The target is a thioesterase domain-containing protein from Rhodobacterales.

Target sequence: MTPQSAQIILDENFADWVKALDLRVQAIDADHALIRMPLADHLARVGGIVSGQALAALADTTMVLAAVAHAGEFKPFATTDLHTQFLRPGVGTAILCRAEVVRAGRALVFARCDMTEEDSGKKVATATATFYAP

Starting minibinder: SEERRRRLRERLRRLQRELYPDAELTDDDLDLAVDWFEAQEDRPVEEMSDDTLRRQLLQFVPLIEADRNPDFDLAAALAEAAAALAAAQ

Folding the sequences together gives this model.
């Protein structure tokens, strides 16, 4: 899977409101994905701080793409849980989400990610998720 | 360290057996649990209370069971775990 093919999956298979985040796949391989989310005004709260909702959507999308890359094919994974920790306010030009597959079993994929400010490199959030495809 | 992993596995196995006596978790499952709980709580397992670990195990063990056994009813088990967590609040 390449960034270009992963971008097509994102553009063709995700809801319109997810696509409004303007997500760009920067890198992807067998068990990792890196997505860039630019910080536009509609994603920020008062003071230019990125919304928690945007971070949660970025995390979920990046982690499921890592799961798809690991599987080697698009599967309609269902997110069974998403847990997000918001560590500090996120500001600047963009947020980078780096996801990895932690464990992939028969029917479940355990994934995690870190979200950082592109400009400063500071970690603003982390997340975990499980994806089910029986 | 190996000694740290051993101590944490033993603690988690005792709590897991209280909650799910029929579940069989491997050492690899318990090592995943340590890493998973630390990722979710953003702190070492050593700093977590047994009640915190019980809440985590209530959600974690059904996932392991469902992954292992195609006949396991994950939706029912997660609903029961959610009810148990709500009652403890």
């Amino acid at each position: 899977m390449t960034p270009q093919s992963a971008q097509i999956i994102l553009d063709e298979n995700f809801a319109d409101w997810v696509k409004a985040l303007d997500l760009r796949v920067q890198a992807i391989d067998a068990d990792h994905a890196l997505i860039r989310m630019p910080l536009a005004d509609h994603l920020a709260r008062v003071g230019g701080i990125v919304s928690g909702q945007a971070l949660a959507a970025l995390a979920d999308t990046t982690m499921v793409l890592a799961a798809v890359a690991h599987a080697g094919e698009f599967k309609p994974f269902a997110t069974t849980d998403l847990h997000t920790q918001f560590l500090r306010p996120g500001v600047g030009t963009a947020i980078l989400c780096r996801a990895e597959v932690v464990r992939a079993g028969r029917a479940l994929v355990f994934a995690r990610c870190d979200m950082t400010e592109e400009d400063s490199g500071k970690k603003v959030a982390t997340a975990t998720a499980t994806f089910y495809a029986p | 360290s190996e000694e740290r992993r051993r101590r944490l596995r033993e603690r988690l196995r005792r709590l897991q057996r209280e909650l799910y006596p029929d579940a069989e978790l491997t050492d690899d499952d318990l090592d995943l649990a340590v890493d998973w709980f630390e990722a979710q709580e953003d702190r070492p397992v050593e700093e977590m209370s047994d009640d915190t670990l019980r809440r985590q195990l209530l959600q974690f063990v059904p996932l392991i069971e469902a992954d292992r056994n195609p006949d396991f009813d994950l939706a029912a088990a997660l609903a029961e775990a959610a009810a148990a967590l709500a009652a403890a609040q």

All structures here, like every gain, loss and tie, are computed rather than measured.

## Mutant 1

What does Gln40→Arg + Leu63→His do to the starting binder?

The pair is predicted to diminish binding. On binder helix 2, Arg40 keeps glutamine's contacts with target His83 and Gln85 and adds a salt bridge to Asp81. On helix 3, His63 gains hydrogen bonds to target Thr80 and Thr130 but gives up leucine's contact with Phe110. This mutant alone cannot apportion the loss.

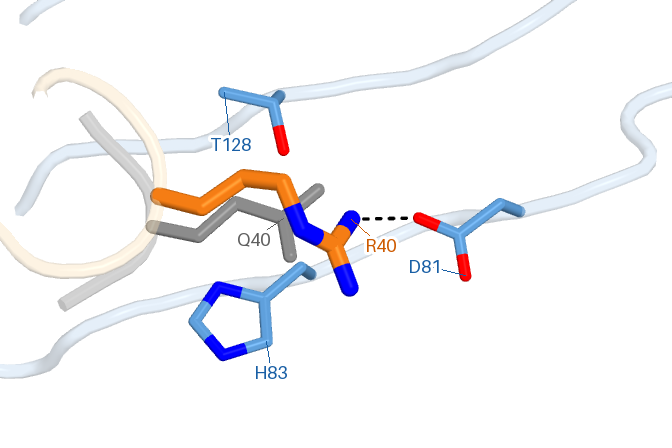
Gln40→Arg, with the old side chain gray, the new one orange, and target Asp81, His83 and Thr128 blue. Dashes in these pictures mark polar contacts in a single prediction; only those that persist from model to model count as bonds in the text.

## Mutant 2

How does Leu63→His fare alone?

It comes out far behind the start in the prediction. Histidine lies against target Leu108, Phe110 and Thr130, as leucine does, but forms no hydrogen bonds to them, and binder Phe60 loses touch with Phe110. Burying an unpartnered polar ring is probably costly. The milder loss in mutant 1 suggests that Arg40 helps there.

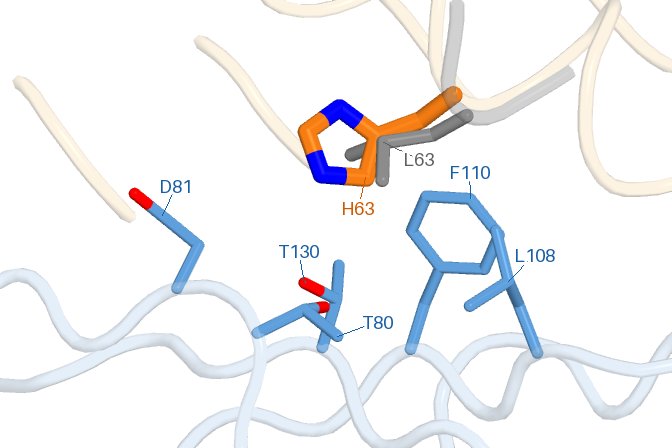
Leu63→His beside target Leu108, Phe110 and Thr130.

## Mutant 3

What about Glu41→His + Leu63→Phe?

Predicted affinity decreases sharply. His41, on helix 2, makes a backbone hydrogen bond to target Gln85, while binder Gln40 loses its own. Phe63 retains leucine's partners, but binder Phe60 again leaves target Phe110. The larger ring may crowd this patch, though neither substitution is isolated.

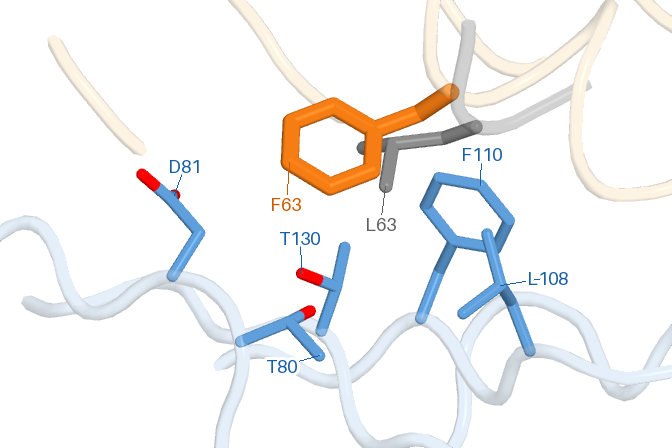
Leu63→Phe beside target Leu108, Phe110 and Thr130.

## Mutant 4

What follows from Asp67→Ser, on helix 3?

The mutant is far less likely to bind, by the model, which finds no reliable placement for it. Asp67 hydrogen-bonds to the backbone of target Arg106, Ala107 and Leu108, where a loop joins a strand. Serine's short, neutral side chain probably cannot reproduce that network.

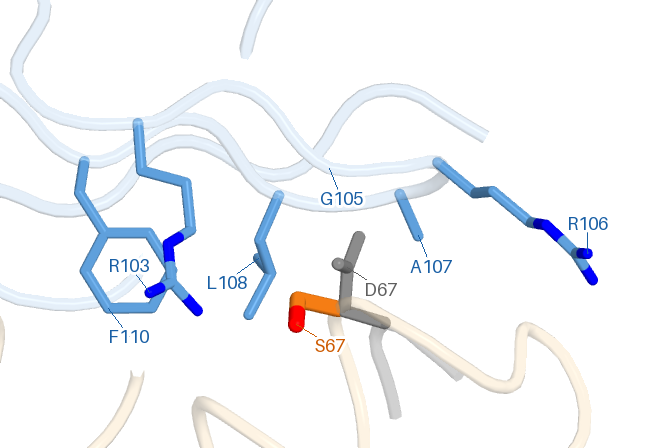
Asp67→Ser with target Gly105, Arg106, Ala107 and Leu108.

## Mutant 5

How does Leu63→Thr compare with the start?

It is predicted to diminish binding greatly. Thr63 touches target Phe110 but no longer Leu108 or Thr130, and binder Phe60 loses its Phe110 contact. A shorter, more polar side chain seems to underfill this largely hydrophobic patch.

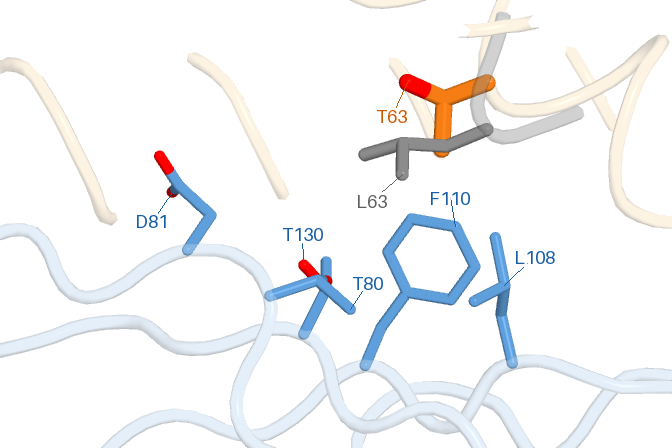
Leu63→Thr with target Leu108, Phe110 and Thr130.

## Mutant 6

And Leu63→Val?

This falls far behind in the prediction too, with no dependable bound structure to inspect. Valine is nonpolar but shaped like threonine, so leucine's reach and shape appear to matter beyond hydrophobicity.

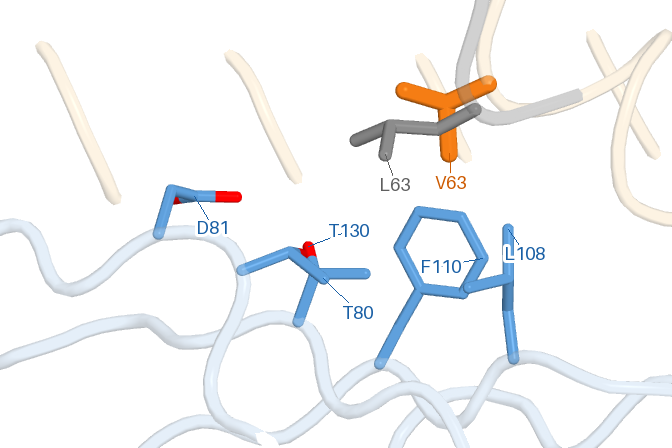
Leu63→Val with target Leu108, Phe110 and Thr130.

## Mutant 7

What happens with Leu32→Phe + Gln40→Arg, both on helix 2?

Predicted affinity increases, and this becomes the best design so far. Phe32 keeps leucine's contacts with target Arg103 and Phe110 and also reaches Val102. Arg40 adds a salt bridge to target Asp81 and a backbone hydrogen bond to His83. Elsewhere, binder Asp28 pairs with target Arg103. Broader packing and charge pairing may both contribute, and both substitutions carry forward.

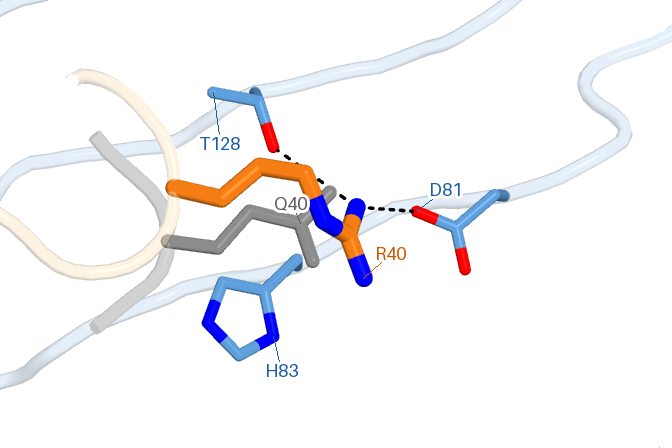
Gln40→Arg near target Asp81, His83 and Thr128.

## Mutant 8

How does this design respond to Trp36→Gln?

Its predicted affinity decreases steeply. From helix 2, Trp36 spreads over the target's strands at Phe110, Ala111, Thr128, Ala129 and Thr130, whereas glutamine only grazes Val102 and Phe110. Binder Arg40 also loses hydrogen bonds. The broad indole ring probably anchors the helix.

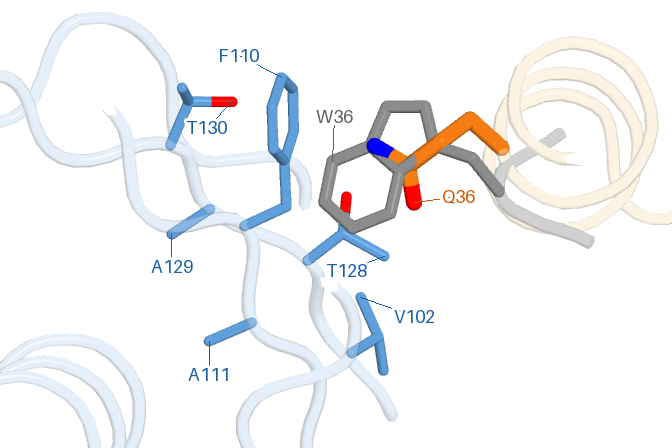
Trp36→Gln with target Phe110, Ala111, Thr128, Ala129 and Thr130.

## Mutant 9

What does Leu63→His do with Phe32 and Arg40 present?

Predicted binding is about unchanged, so Leu63 stays. Histidine now both hydrogen-bonds to target Thr80 and Thr130 and preserves leucine's packing, including Phe110. Mutants 1 and 2 each manage only part of this, which may explain why the same substitution is tolerated here.

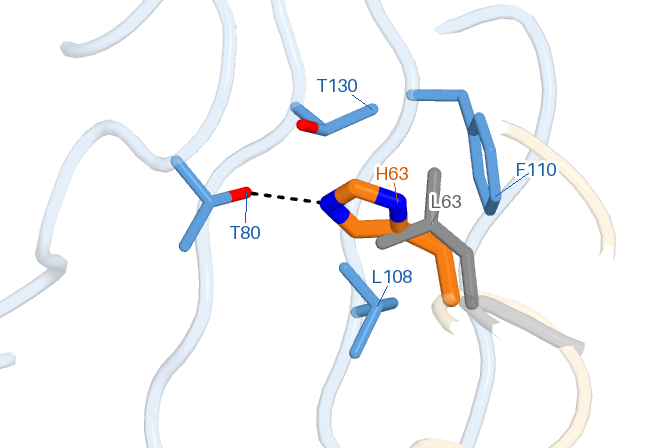
Leu63→His among target Thr80, Leu108, Phe110 and Thr130.

## Mutant 10

What is the effect of Asp67→Ala?

Binding becomes much less likely, by the model, and no convincing complex emerges. Alanine's side chain cannot accept hydrogen bonds from the target backbone, which again points to the importance of the carboxylate.

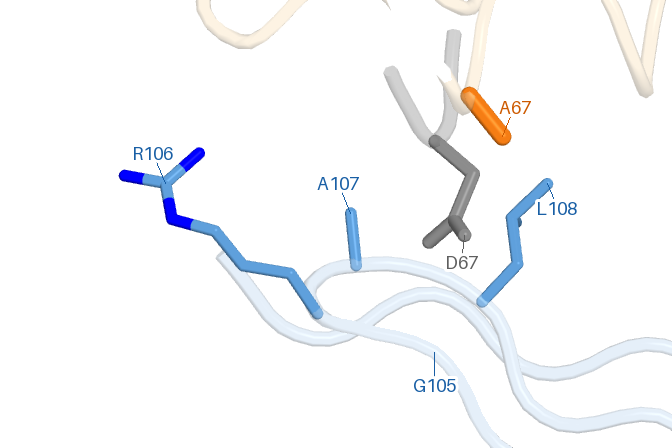
Asp67→Ala beside target Gly105, Arg106, Ala107 and Leu108.

## Mutant 11

Where does Arg40→Asp + Asp67→Asn land?

It lands far behind the best design so far in the prediction, without a trustworthy binding position. Asp40 would bring a negative charge toward target Asp81, and Asn67 would remove the charge facing the target loop. Either or both could be responsible.

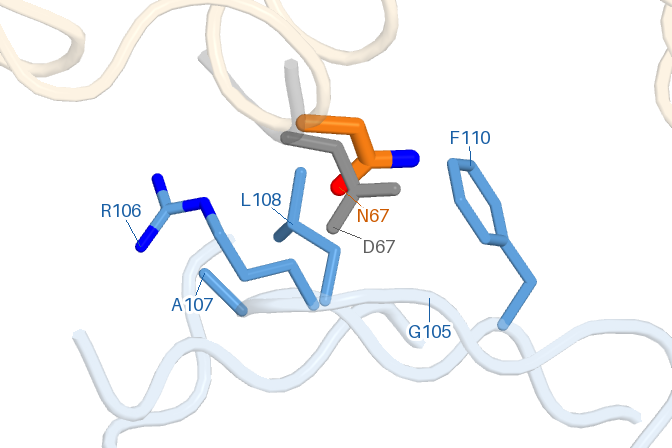
Asp67→Asn, overlaid on the earlier design's pose, with target Gly105, Arg106, Ala107 and Leu108.

## Mutant 12

What comes of Ala66→Arg + Asn69→Leu, in helix 3 and the following loop?

Together they are predicted to diminish binding. Arg66 loses alanine's backbone hydrogen bond to target Arg106, which Leu69, like asparagine, merely brushes. Binder Phe72 gains contact with target Ala107 and Leu108, but binder Leu63 leaves target Phe110 and Thr130. The pair seems to trade central packing for peripheral contacts.

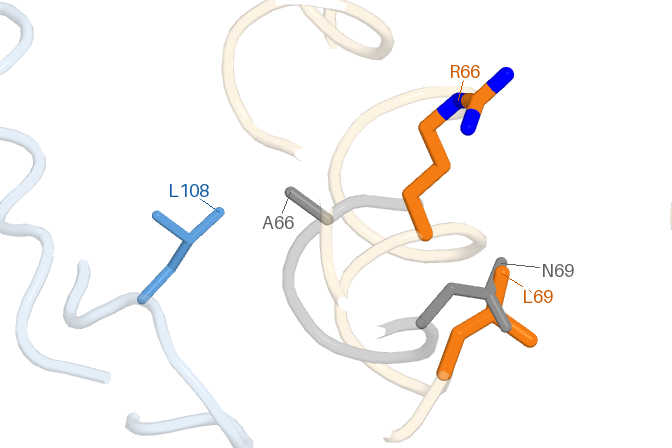
Ala66→Arg + Asn69→Leu with target Leu108.

## Mutant 13

How does Asp28→Gln, on helix 2, turn out?

Predicted affinity holds roughly steady, and Asp28 is retained. Glutamine gives up the salt bridge and backbone hydrogen bond to target Arg103, so these apparently add little, perhaps because binder Asp29 also pairs with that arginine.

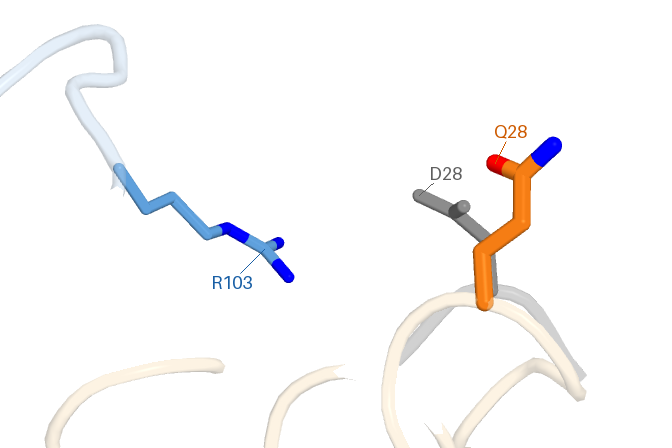
Asp28→Gln next to target Arg103.

## Mutant 14

What does Arg40→Met change?

The prediction is about level, and Arg40 stays. Methionine loses the salt bridge to target Asp81 and the contacts with Thr128, yet still rests against His83 and keeps the backbone hydrogen bonds to His83 and Gln85. Positive charge thus looks dispensable here.

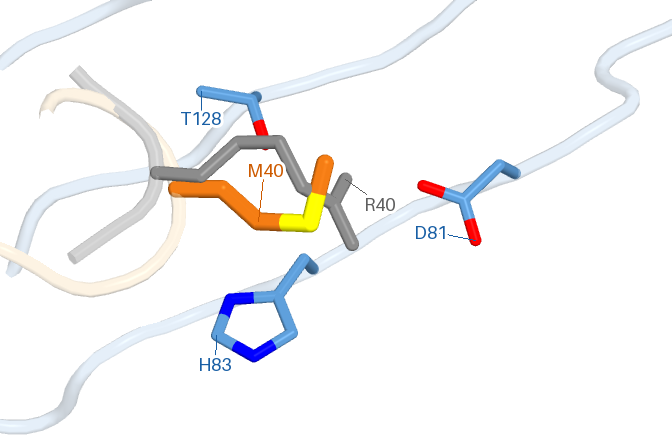
Arg40→Met near target Asp81, His83 and Thr128.

## Mutant 15

What results from Phe32→Glu?

A large decrease in predicted affinity results, and the binder cannot be placed with confidence. Although target Arg103 offers an opposite charge, glutamate is probably a poor replacement for a ring lying against nonpolar Val102 and Phe110.

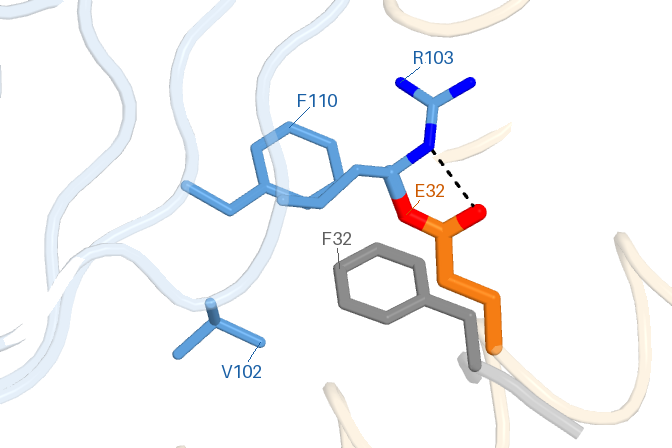
Phe32→Glu with target Val102, Arg103 and Phe110.

## Mutant 16

How does Ala75→Trp, on helix 4, perform?

It is predicted to boost binding and joins the best design so far. Alanine makes no consistent contact with the target, whereas tryptophan reaches its Ala78, Thr80 and Tyr132. The large ring likely helps by covering more of the strand surface.

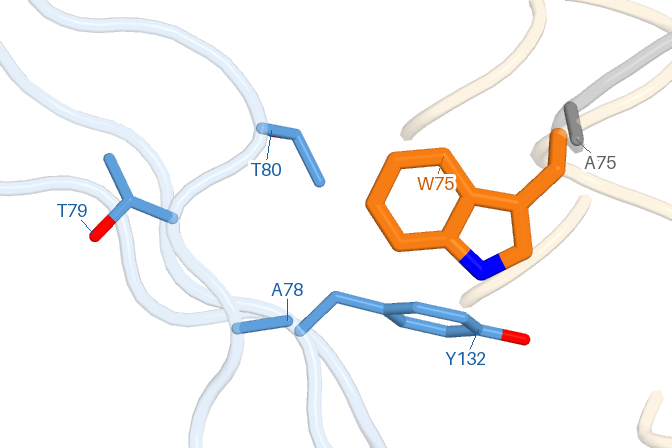
Ala75→Trp with target Ala78, Thr79, Thr80 and Tyr132.

## Mutant 17

With Trp75 in place, what does Phe32→Thr do?

It comes out far behind in the prediction. Threonine hydrogen-bonds to target Arg103 but abandons Val102 and Phe110, and binder Leu63 loses target Phe110 and Thr130. New polar contacts, including a salt bridge from binder Asp42 to target Lys123, apparently cannot repay the lost packing.

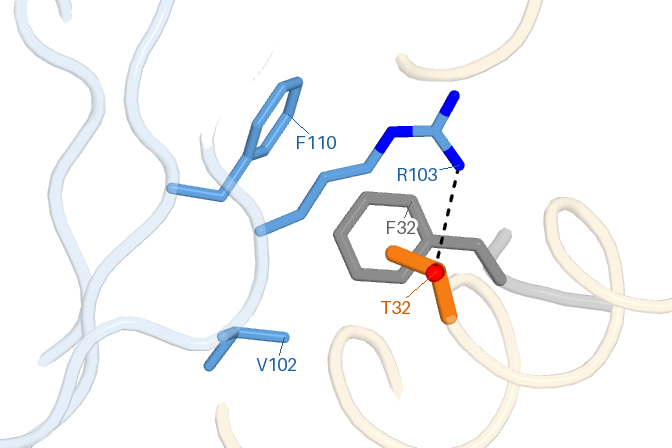
Phe32→Thr beside target Val102, Arg103 and Phe110.

## Mutant 18

What about Asp42→Leu, in the loop after helix 2?

This comes out ahead in the prediction and is carried forward. Aspartate only skims target Gln85 and Leu87, while leucine settles against Gln85. A nonpolar side chain may be easier to bury there than a charged one.

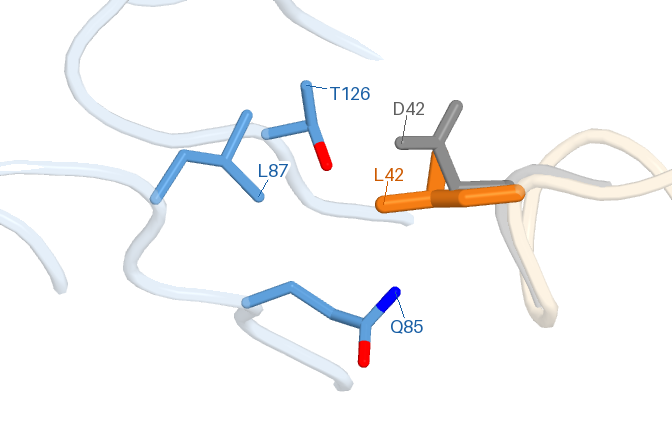
Asp42→Leu near target Gln85, Leu87 and Thr126.

## Mutant 19

How does Asp67→Ile affect the best design so far?

It is predicted to diminish binding severely. Isoleucine contacts target Arg103, Gly105, Leu108 and Phe110, but the hydrogen bonds to the target backbone vanish, as does the one from binder Ala66 to target Arg106. Added packing seems unable to replace this polar anchor.

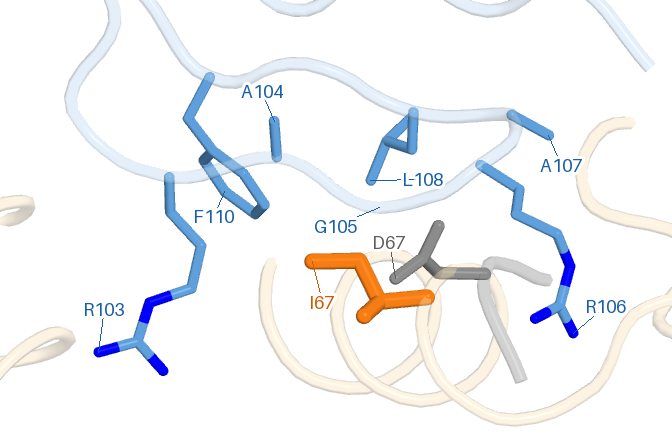
Asp67→Ile among target Arg103, Gly105, Arg106, Leu108 and Phe110.

## The resulting design

The overall best is mutant 18, carrying Leu32→Phe + Gln40→Arg + Asp42→Leu + Ala75→Trp. It comes out far ahead of the start in the prediction, with a confidently modelled interface.

Final sequence: SEERRRRLRERLRRLQRELYPDAELTDDDLDFAVDWFEARELRPVEEMSDDTLRRQLLQFVPLIEADRNPDFDLWAALAEAAAALAAAQ

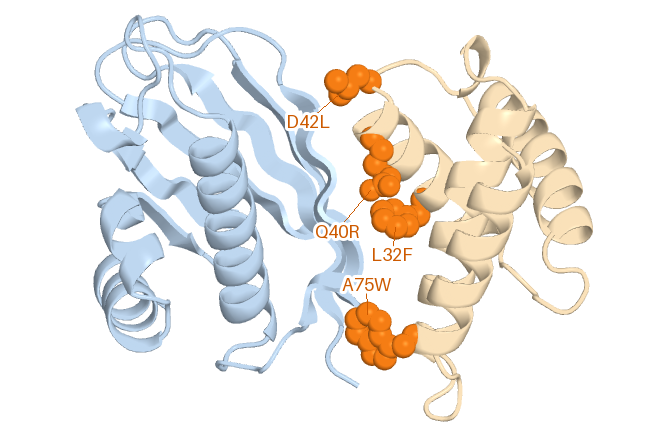
The final complex, with the target pale blue, the binder pale orange and side chains that differ from the start as orange spheres.

The predictions favor a hydrophobic core around target Phe110, made of aromatic rings at binder positions 32 and 36 and leucine at 63, with Phe60 alongside. They also favor aspartate at binder position 67 to hold the backbone of target Arg106, Ala107 and Leu108. At the edges, binder Trp75 and Leu42 each raise predicted affinity, while position 40 accepts a long side chain, arginine or methionine, against target His83.

The predictions argue against small or acidic residues at binder position 32, glutamine at 36, short branched residues at 63, and every replacement tried at 67. Histidine at 63 breaks even only in the design where it finds hydrogen-bond partners while keeping its packing.